Designing an antibody Fv against a cold-shock domain protein

The target was a cold-shock domain (CSD) protein from Actinomycetota, possibly one domain of a longer chain. Its site consisted mainly of strands, along with loop and helix residues.

Target sequence: MNGNVAEFDEAKGYGTVRTDDGRDLFFHCTRIADGSRTIAVGVNVEFEVVPGHNGRWEAIDICPC

Starting Fv: VH: EVQLVESGGGVVQPGRSLRLSCAASGFTFDDYQDHWVRQAPGKGPEWVAVINQEGDLSHSADSVKGRFTISRDNSFNTLYLQMNSLGPEDTAVYYCARLYYDPFTVLKDEYKTFWGQGTLVTVSS VL: QSVLTQPPSVSGAPGQRVTISCTGSSSLIGGDNDVHWYQQLPGRAPKLLIFDNDNRPSGVPDRFSGSKSGTSASLAITGLQTEDEAYYYCQSVDIEQNEPVFGGGTKVTVL

The two are predicted to dock like this:
């Protein structure tokens, strides 16, 4: 799935990706694929979506490739 | 009564496609995430894919990613699995299933795990 | 690639106790993720036998019990009966991949 980083709070360690169709999905910084735990807001990313916490779907394997 | 009925299995040659269907009845179909699970002869079950209640988010196992597509039609209470580029390793009984899926699921119901009877897919030349 | 490991087979005489182990990494059997067990009779779909490590659904005899410790889970069958001859699978959720994972299965043979 493709989209961009819409929000990222480096201090709290989580953010939001926006899919190309305009949906916002939560991600934790541990899901950034290069292991850096940081990512620039606005960068284009590829990612997988999975069932996550509290019945919501979340983004994993987030890659600015 | 809850019922899941798979169809669309058969014998196909390598490289061909099949579309499996799962008809659901006896419950509110669009309240649930649904799965495909397969079981090769003599092997344990292997999870294949999951789709959300709305049908607009899905996730697939790496072994089938890019070849298999899960979908659903809530107006017909039907789950689908489109299988492309089939190989001998895809030979299995395919189940539609509602799995026990905790620790992350808010809609936990210990008595709502259901499996269909399965449909056999054989990939043979 | 996540793996839940079970012995391929166990056997016992009628009335005996058998146990089936299920082991995996901490992402599969650790922390908050629970282990579930299924019974599969010949020619049938799997049926839920134990959920959340040690709970029995209604209709499952109390001779079936489950437990979990560390990265290992166990299914015990006491008072073994001929109808218990089946395949048994453990299942968990891989918390790193957010995916259901099944064990390879254990054939229980009643001697």
């Amino acid at each position: 799935m493709n989209g961009n980083v819409a929000e990222f709070d480096e201090a709290k360690g989580y953010g939001t990706v926006r899919t190309d169709d305009g949906r916002d999905l939560f991600f934790h910084c541990t899901r950034i694929a290069d292991g850096s735990r940081t990512i620039a807001v606005g960068v284009n990313v590829e990612f997988e979506v999975v069932p996550g916490h509290n019945g919501r779907w979340e983004a994993i394997d987030i890659c600015p490739c | 009564e809850v019922q899941l009925v798979e169809s669309g299995g058969g014998v196909v040659q390598p490289g061909r496609s099949l579309r499996l269907s799962c008809a659901a009845s006896g419950f509110t179909f669009d309240d649930y995430q649904d799965h495909w699970v397969r079981q090769a002869p003599g092997k344990g079950p292997e999870w294949v894919a999951v789709i959300n209640q709305e049908g607009d988010l899905s996730h697939s196992a790496d072994s089938v990613k890019g070849r298999f597509t899960i979908s659903r039609d809530n107006s017909f209470n039907t789950l689908y699995l489109q299988m492309n580029s089939l190989g001998p390793e895809d030979t299995a009984v395919y189940y539609c299933a509602r799995l026990y899926y905790d620790p992350f699921t808010v809609l936990k119901d210990e008595y709502k795990t259901f499996w269909g009877q399965g449909t056999l897919v054989t990939v043979s030349s | 690639q996540s793996v839940l490991t079970q012995p391929p087979s166990v056997s016992g005489a009628p009335g005996q106790r058998v146990t089936i182990s299920c082991t995996g990494s901490s992402s599969l059997i650790g922390g908050d993720n629970d282990v579930h067990w299924y019974q599969q009779l010949p020619g049938r779909a799997p049926k839920l036998l134990i959920f959340d490590n040690d709970n029995r659904p209604s209709g499952v005899p109390d001779r079936f019990s489950g437990s979990k410790s560390g990265t290992s889970a166990s299914l015990a069958i006491t008072g073994l009966q001929t109808e218990d001859e089946a395949y048994y699978y453990c299942q968990s959720v891989d918390i790193e991949q957010n995916e259901p994972v099944f064990g390879g299965g254990t054939k229980v043979t009643v001697l």

Binder residues carry the prefix H: (heavy chain) or L: (light chain), target residues carry none, and numbering is sequential along each chain. All structures and outcomes were computed, and none was tested experimentally.

At the start, the heavy chain gathered around W57, H:D56 formed a salt bridge with R23, and CDR-L3 reached R31, V50 and P51. Each mutant was built from and compared with the template, the best design so far; only an improvement replaced it.

1. H:S58P changed a CDR-H2 serine that grazed V49 and W57, and L:E96D shortened a CDR-L3 glutamate whose backbone hydrogen-bonded to R31. Predicted affinity fell sharply, and the mutant could not be placed reliably on the target. Proline may have distorted CDR-H2, though the two effects could not be separated.

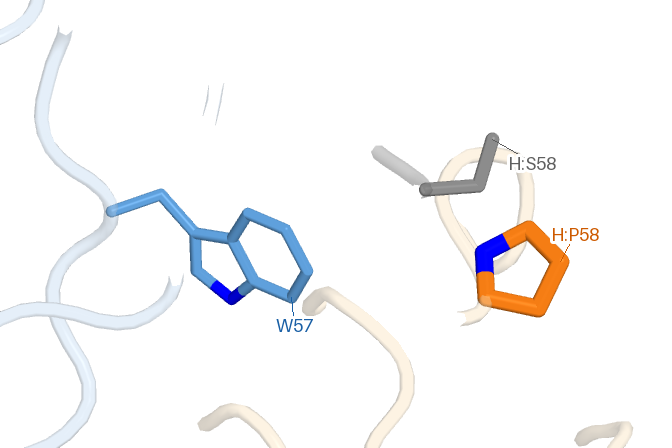
H:S58P is shown near W57, with the old side chain gray, the new one orange and the target blue. These views use one predicted model apiece and draw its polar contacts as dashes; the discussion ignores those that don't recur across predictions.

2. H:Q33D replaced a CDR-H1 glutamine lying against W57, and H:D109S a CDR-H3 aspartate with no lasting target contact. Predicted affinity was essentially unchanged, so the template stayed. H:D33 still touched W57 and added a hydrogen bond to it, while H:H59 lost contact with that residue, perhaps an even trade.

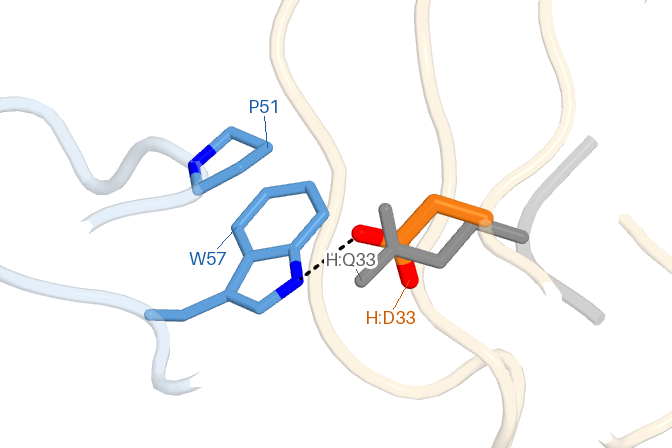
H:Q33D is shown with P51 and W57.

3. H:L57K put a charge where a CDR-H2 leucine met R23, V49 and W57, while H:Y101F removed the hydroxyl from a CDR-H3 tyrosine resting on P51. The pair was predicted to impair binding severely. No dependable pose emerged, but lysine plausibly suited neither the nonpolar patch nor the positive R23.

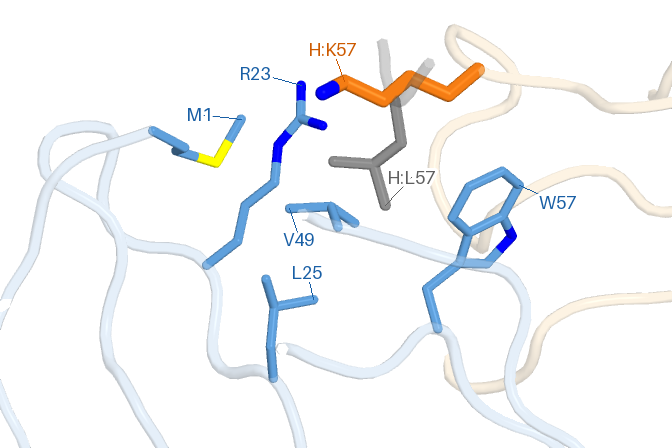
H:L57K is shown with M1, R23, L25, V49 and W57.

4. H:S58K altered the serine at the edge of V49 and W57, and H:F104I replaced a CDR-H3 ring that leaned on H53. By the model, this mutant was less likely to bind. Its placement was uncertain, leaving the lost aromatic contact and the added charge as possible causes.

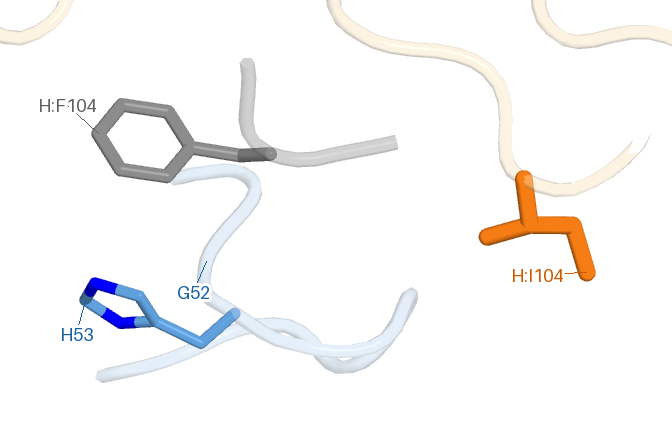
H:F104I is laid onto the template's pose beside G52 and H53.

5. H:L57W enlarged the leucine touching R23, V49 and W57, and H:S58R enlarged its lightly engaged neighbor. Predicted affinity was lower, with no trustworthy pose. This part of CDR-H2 may have had little tolerance for bulk or positive charge.

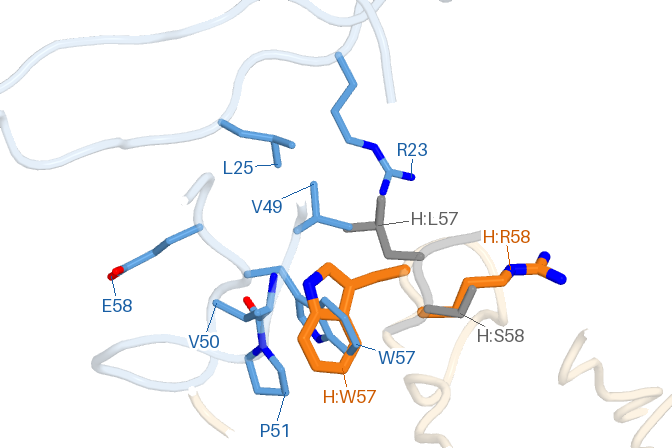
H:L57W and H:S58R are laid onto the template's pose near R23, V49, W57 and neighboring residues.

6. H:V106I changed a CDR-H3 valine without a steady partner. L:N98D replaced an asparagine that touched V50 and hydrogen-bonded to R31 and the P51 backbone. The predicted effect was strongly negative, and the binding geometry was unresolved. Aspartate lacks asparagine's donor group and may have set a charge against the P51 carbonyl.

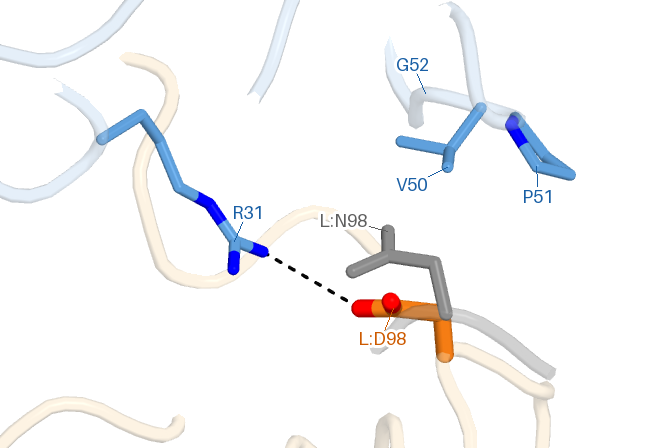
L:N98D is shown with R31, V50, P51 and G52.

7. H:N52M replaced a CDR-H2 asparagine packed against W57, and H:V106Y put a ring at the unengaged valine position. Predicted affinity fell. The model settled on no convincing complex; either larger side chain could have crowded its surroundings.

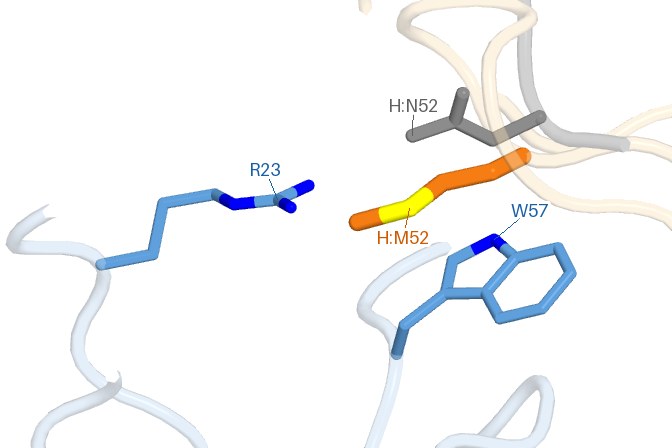
H:N52M is shown with R23 and W57.

8. H:K108S in CDR-H3 and L:P100F in CDR-L3 replaced residues that had no steady contact with the target. Predicted affinity rose greatly, and this mutant became the template. L:F100 lay against P51 and G55 in a shifted pose. H:H59 gained P51 as H:V50 lost it, H:Y101 moved from P51 to G55, H:L57 left R23, and H:D56 approached the like-charged D21. Proline and glycine offer good surfaces for an aromatic ring, so the phenylalanine probably helped, although H:K108S may also have contributed.

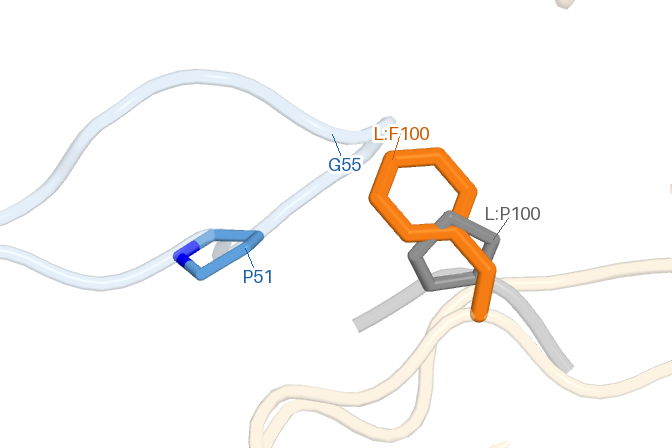
L:P100F is shown with P51 and G55, the old binder laid onto the new pose.

9. H:D102F replaced a CDR-H3 aspartate whose backbone hydrogen-bonded to R56, and L:F100R exchanged the ring on P51 and G55 for a charged chain. The model judged binding far less likely. H:F102 touched N54 and G55, but L:R100 found no stable partner, and L:N33 and L:D34 lost their hydrogen bonds to N54. The new packing apparently could not repay these losses.

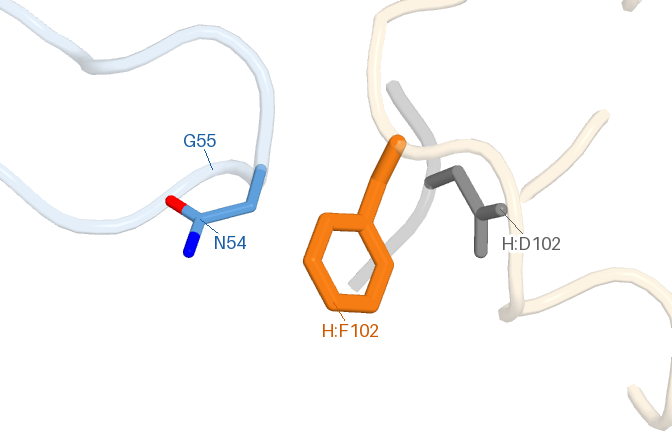
H:D102F is shown with N54 and G55, the old binder laid onto the new pose.

10. H:Y101F changed the tyrosine now on G55, and L:D32Y a CDR-L1 aspartate that only brushed H53 and N54. The predicted effect was negative. In a shifted pose, L:Y32 met F26, H28 and H53 and hydrogen-bonded to R31, while the H:F101 backbone bonded to N54. However, W57 lost its hydrogen bond with H:Q33 and its packing with H:V50, which may have mattered more than the gains.

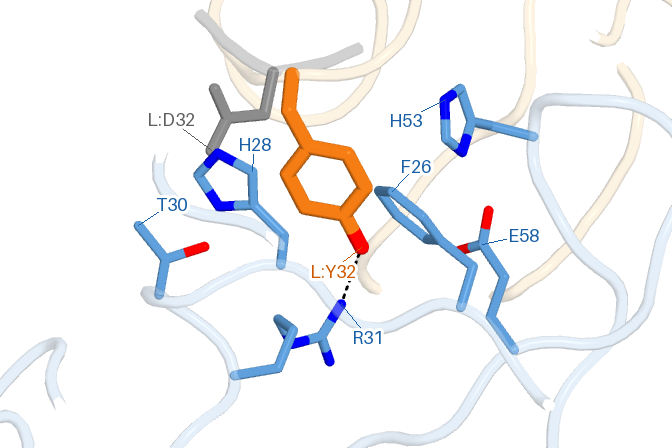
L:D32Y is shown near F26, H28, R31 and H53, the old binder laid onto the new pose.

11. H:L57K and H:S58K placed lysines where leucine covered V49 and W57 and serine skimmed W57. Predicted affinity was much lower, and no reliable pose was found. As in mutants 3 to 5, positive charge may have been unwelcome on this stretch near R23.

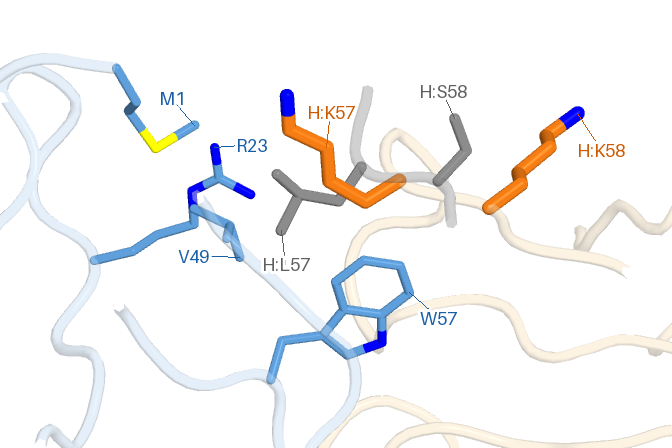
H:L57K and H:S58K are shown with M1, R23, V49 and W57.

12. H:Y101I replaced the ring on G55, and L:N98A trimmed the asparagine that touched V50 and P51 and hydrogen-bonded to R31 and the P51 backbone. Predicted affinity held about level, and the template was kept. H:I101 still touched G55, while L:A98 retained only V50. Either those hydrogen bonds were dispensable or the isoleucine offset their loss.

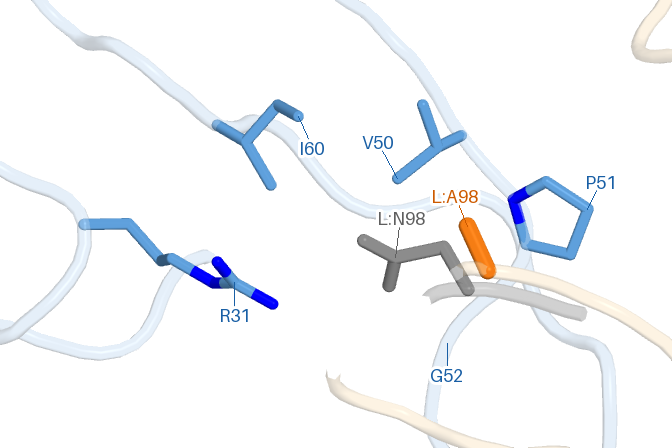
L:N98A is shown with R31, V50, P51, G52 and I60.

13. H:Q33E charged the glutamine that touched and hydrogen-bonded to W57, and L:N98T replaced the asparagine engaging R31, V50 and P51. Together they were predicted to impair binding greatly. H:E33 kept its contacts, L:T98 retained only V50, and the pose shifted, parting L:N33 from N54. Alanine had shed the same contacts as threonine without a net penalty, so threonine's branching or glutamate's charge and reach seemed likelier causes.

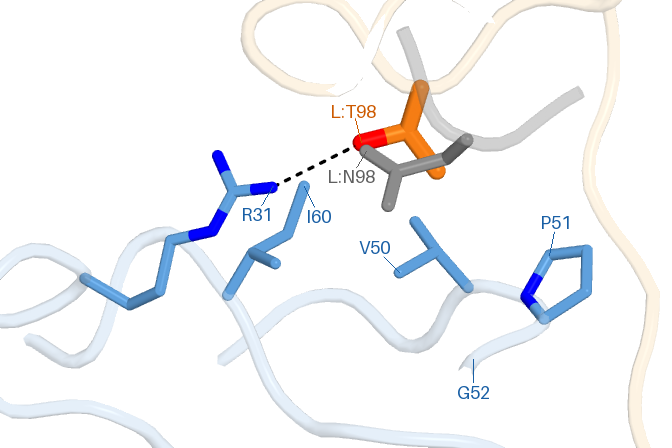
L:N98T is shown with R31, V50, P51, G52 and I60.

14. L:D32L changed the aspartate bordering H53 and N54, and L:I95Q an isoleucine that rested on H53 and bonded to R31 through its backbone. Predicted affinity fell steeply. L:Q95 kept the backbone bond but lost H53, L:L32 made no lasting contact, and the pose moved, again separating L:N33 from N54. Nonpolar packing on H53 may have helped position the light chain.

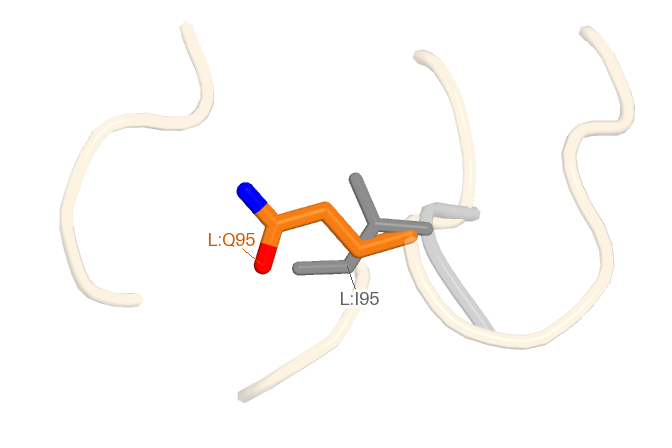
L:I95Q is shown with the old binder laid onto the new pose and no target residue near enough to draw.

15. H:Y101L replaced the tyrosine on G55, and H:P103D a CDR-H3 proline without a steady target contact. Predicted affinity was higher, and both mutations were kept. H:L101 only grazed N54 and G55, and H:D103 just reached R56. The L:E96 backbone regained its bond to R31, while L:D34 lost a side-chain bond to N54. These contacts did not clearly explain the gain, though attraction between aspartate and R56 may have helped.

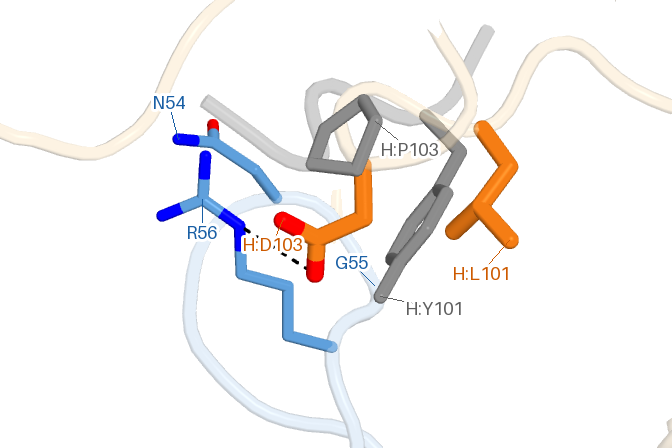
H:Y101L and H:P103D are shown with N54, G55 and R56.

Mutant 15 was the best design overall, carrying H:Y101L, H:P103D, H:K108S and L:P100F. Its predicted affinity was far higher than that of the starting Fv, and its interface was modelled with moderate confidence.

Final Fv: VH: EVQLVESGGGVVQPGRSLRLSCAASGFTFDDYQDHWVRQAPGKGPEWVAVINQEGDLSHSADSVKGRFTISRDNSFNTLYLQMNSLGPEDTAVYYCARLYLDDFTVLSDEYKTFWGQGTLVTVSS VL: QSVLTQPPSVSGAPGQRVTISCTGSSSLIGGDNDVHWYQQLPGRAPKLLIFDNDNRPSGVPDRFSGSKSGTSASLAITGLQTEDEAYYYCQSVDIEQNEFVFGGGTKVTVL

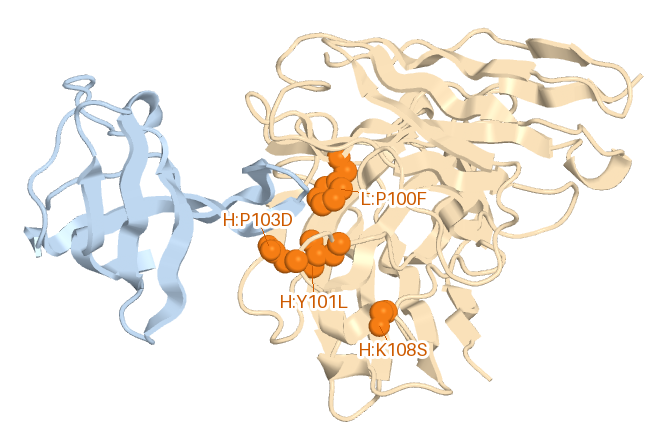
The final complex is shown with the target pale blue, the binder pale orange and the mutated side chains as orange spheres.

The predictions favored a binder that surrounded W57 with H:Q33, H:V50, H:N52, H:L57 and H:H59, and covered P51 and G55 with an aromatic ring at L:100. They also favored acidic residues facing the arginines, with salt bridges from H:D56 to R23 and H:D102 to R56. The light chain completed the interface with nonpolar L:V93 on P51 and G52, nonpolar L:I95 on H53, and hydrogen bonds from CDR-L1 to N54 and CDR-L3 to R31. An aliphatic side chain sufficed at H:101, and asparagine or alanine at L:98.

Because mutations came in pairs, individual effects remained inferences. With that caution, the predictions argued against positive charge or bulk at H:57 and H:58, proline at H:58, aspartate or threonine at L:98, arginine at L:100, and new contacts gained at the expense of those around W57.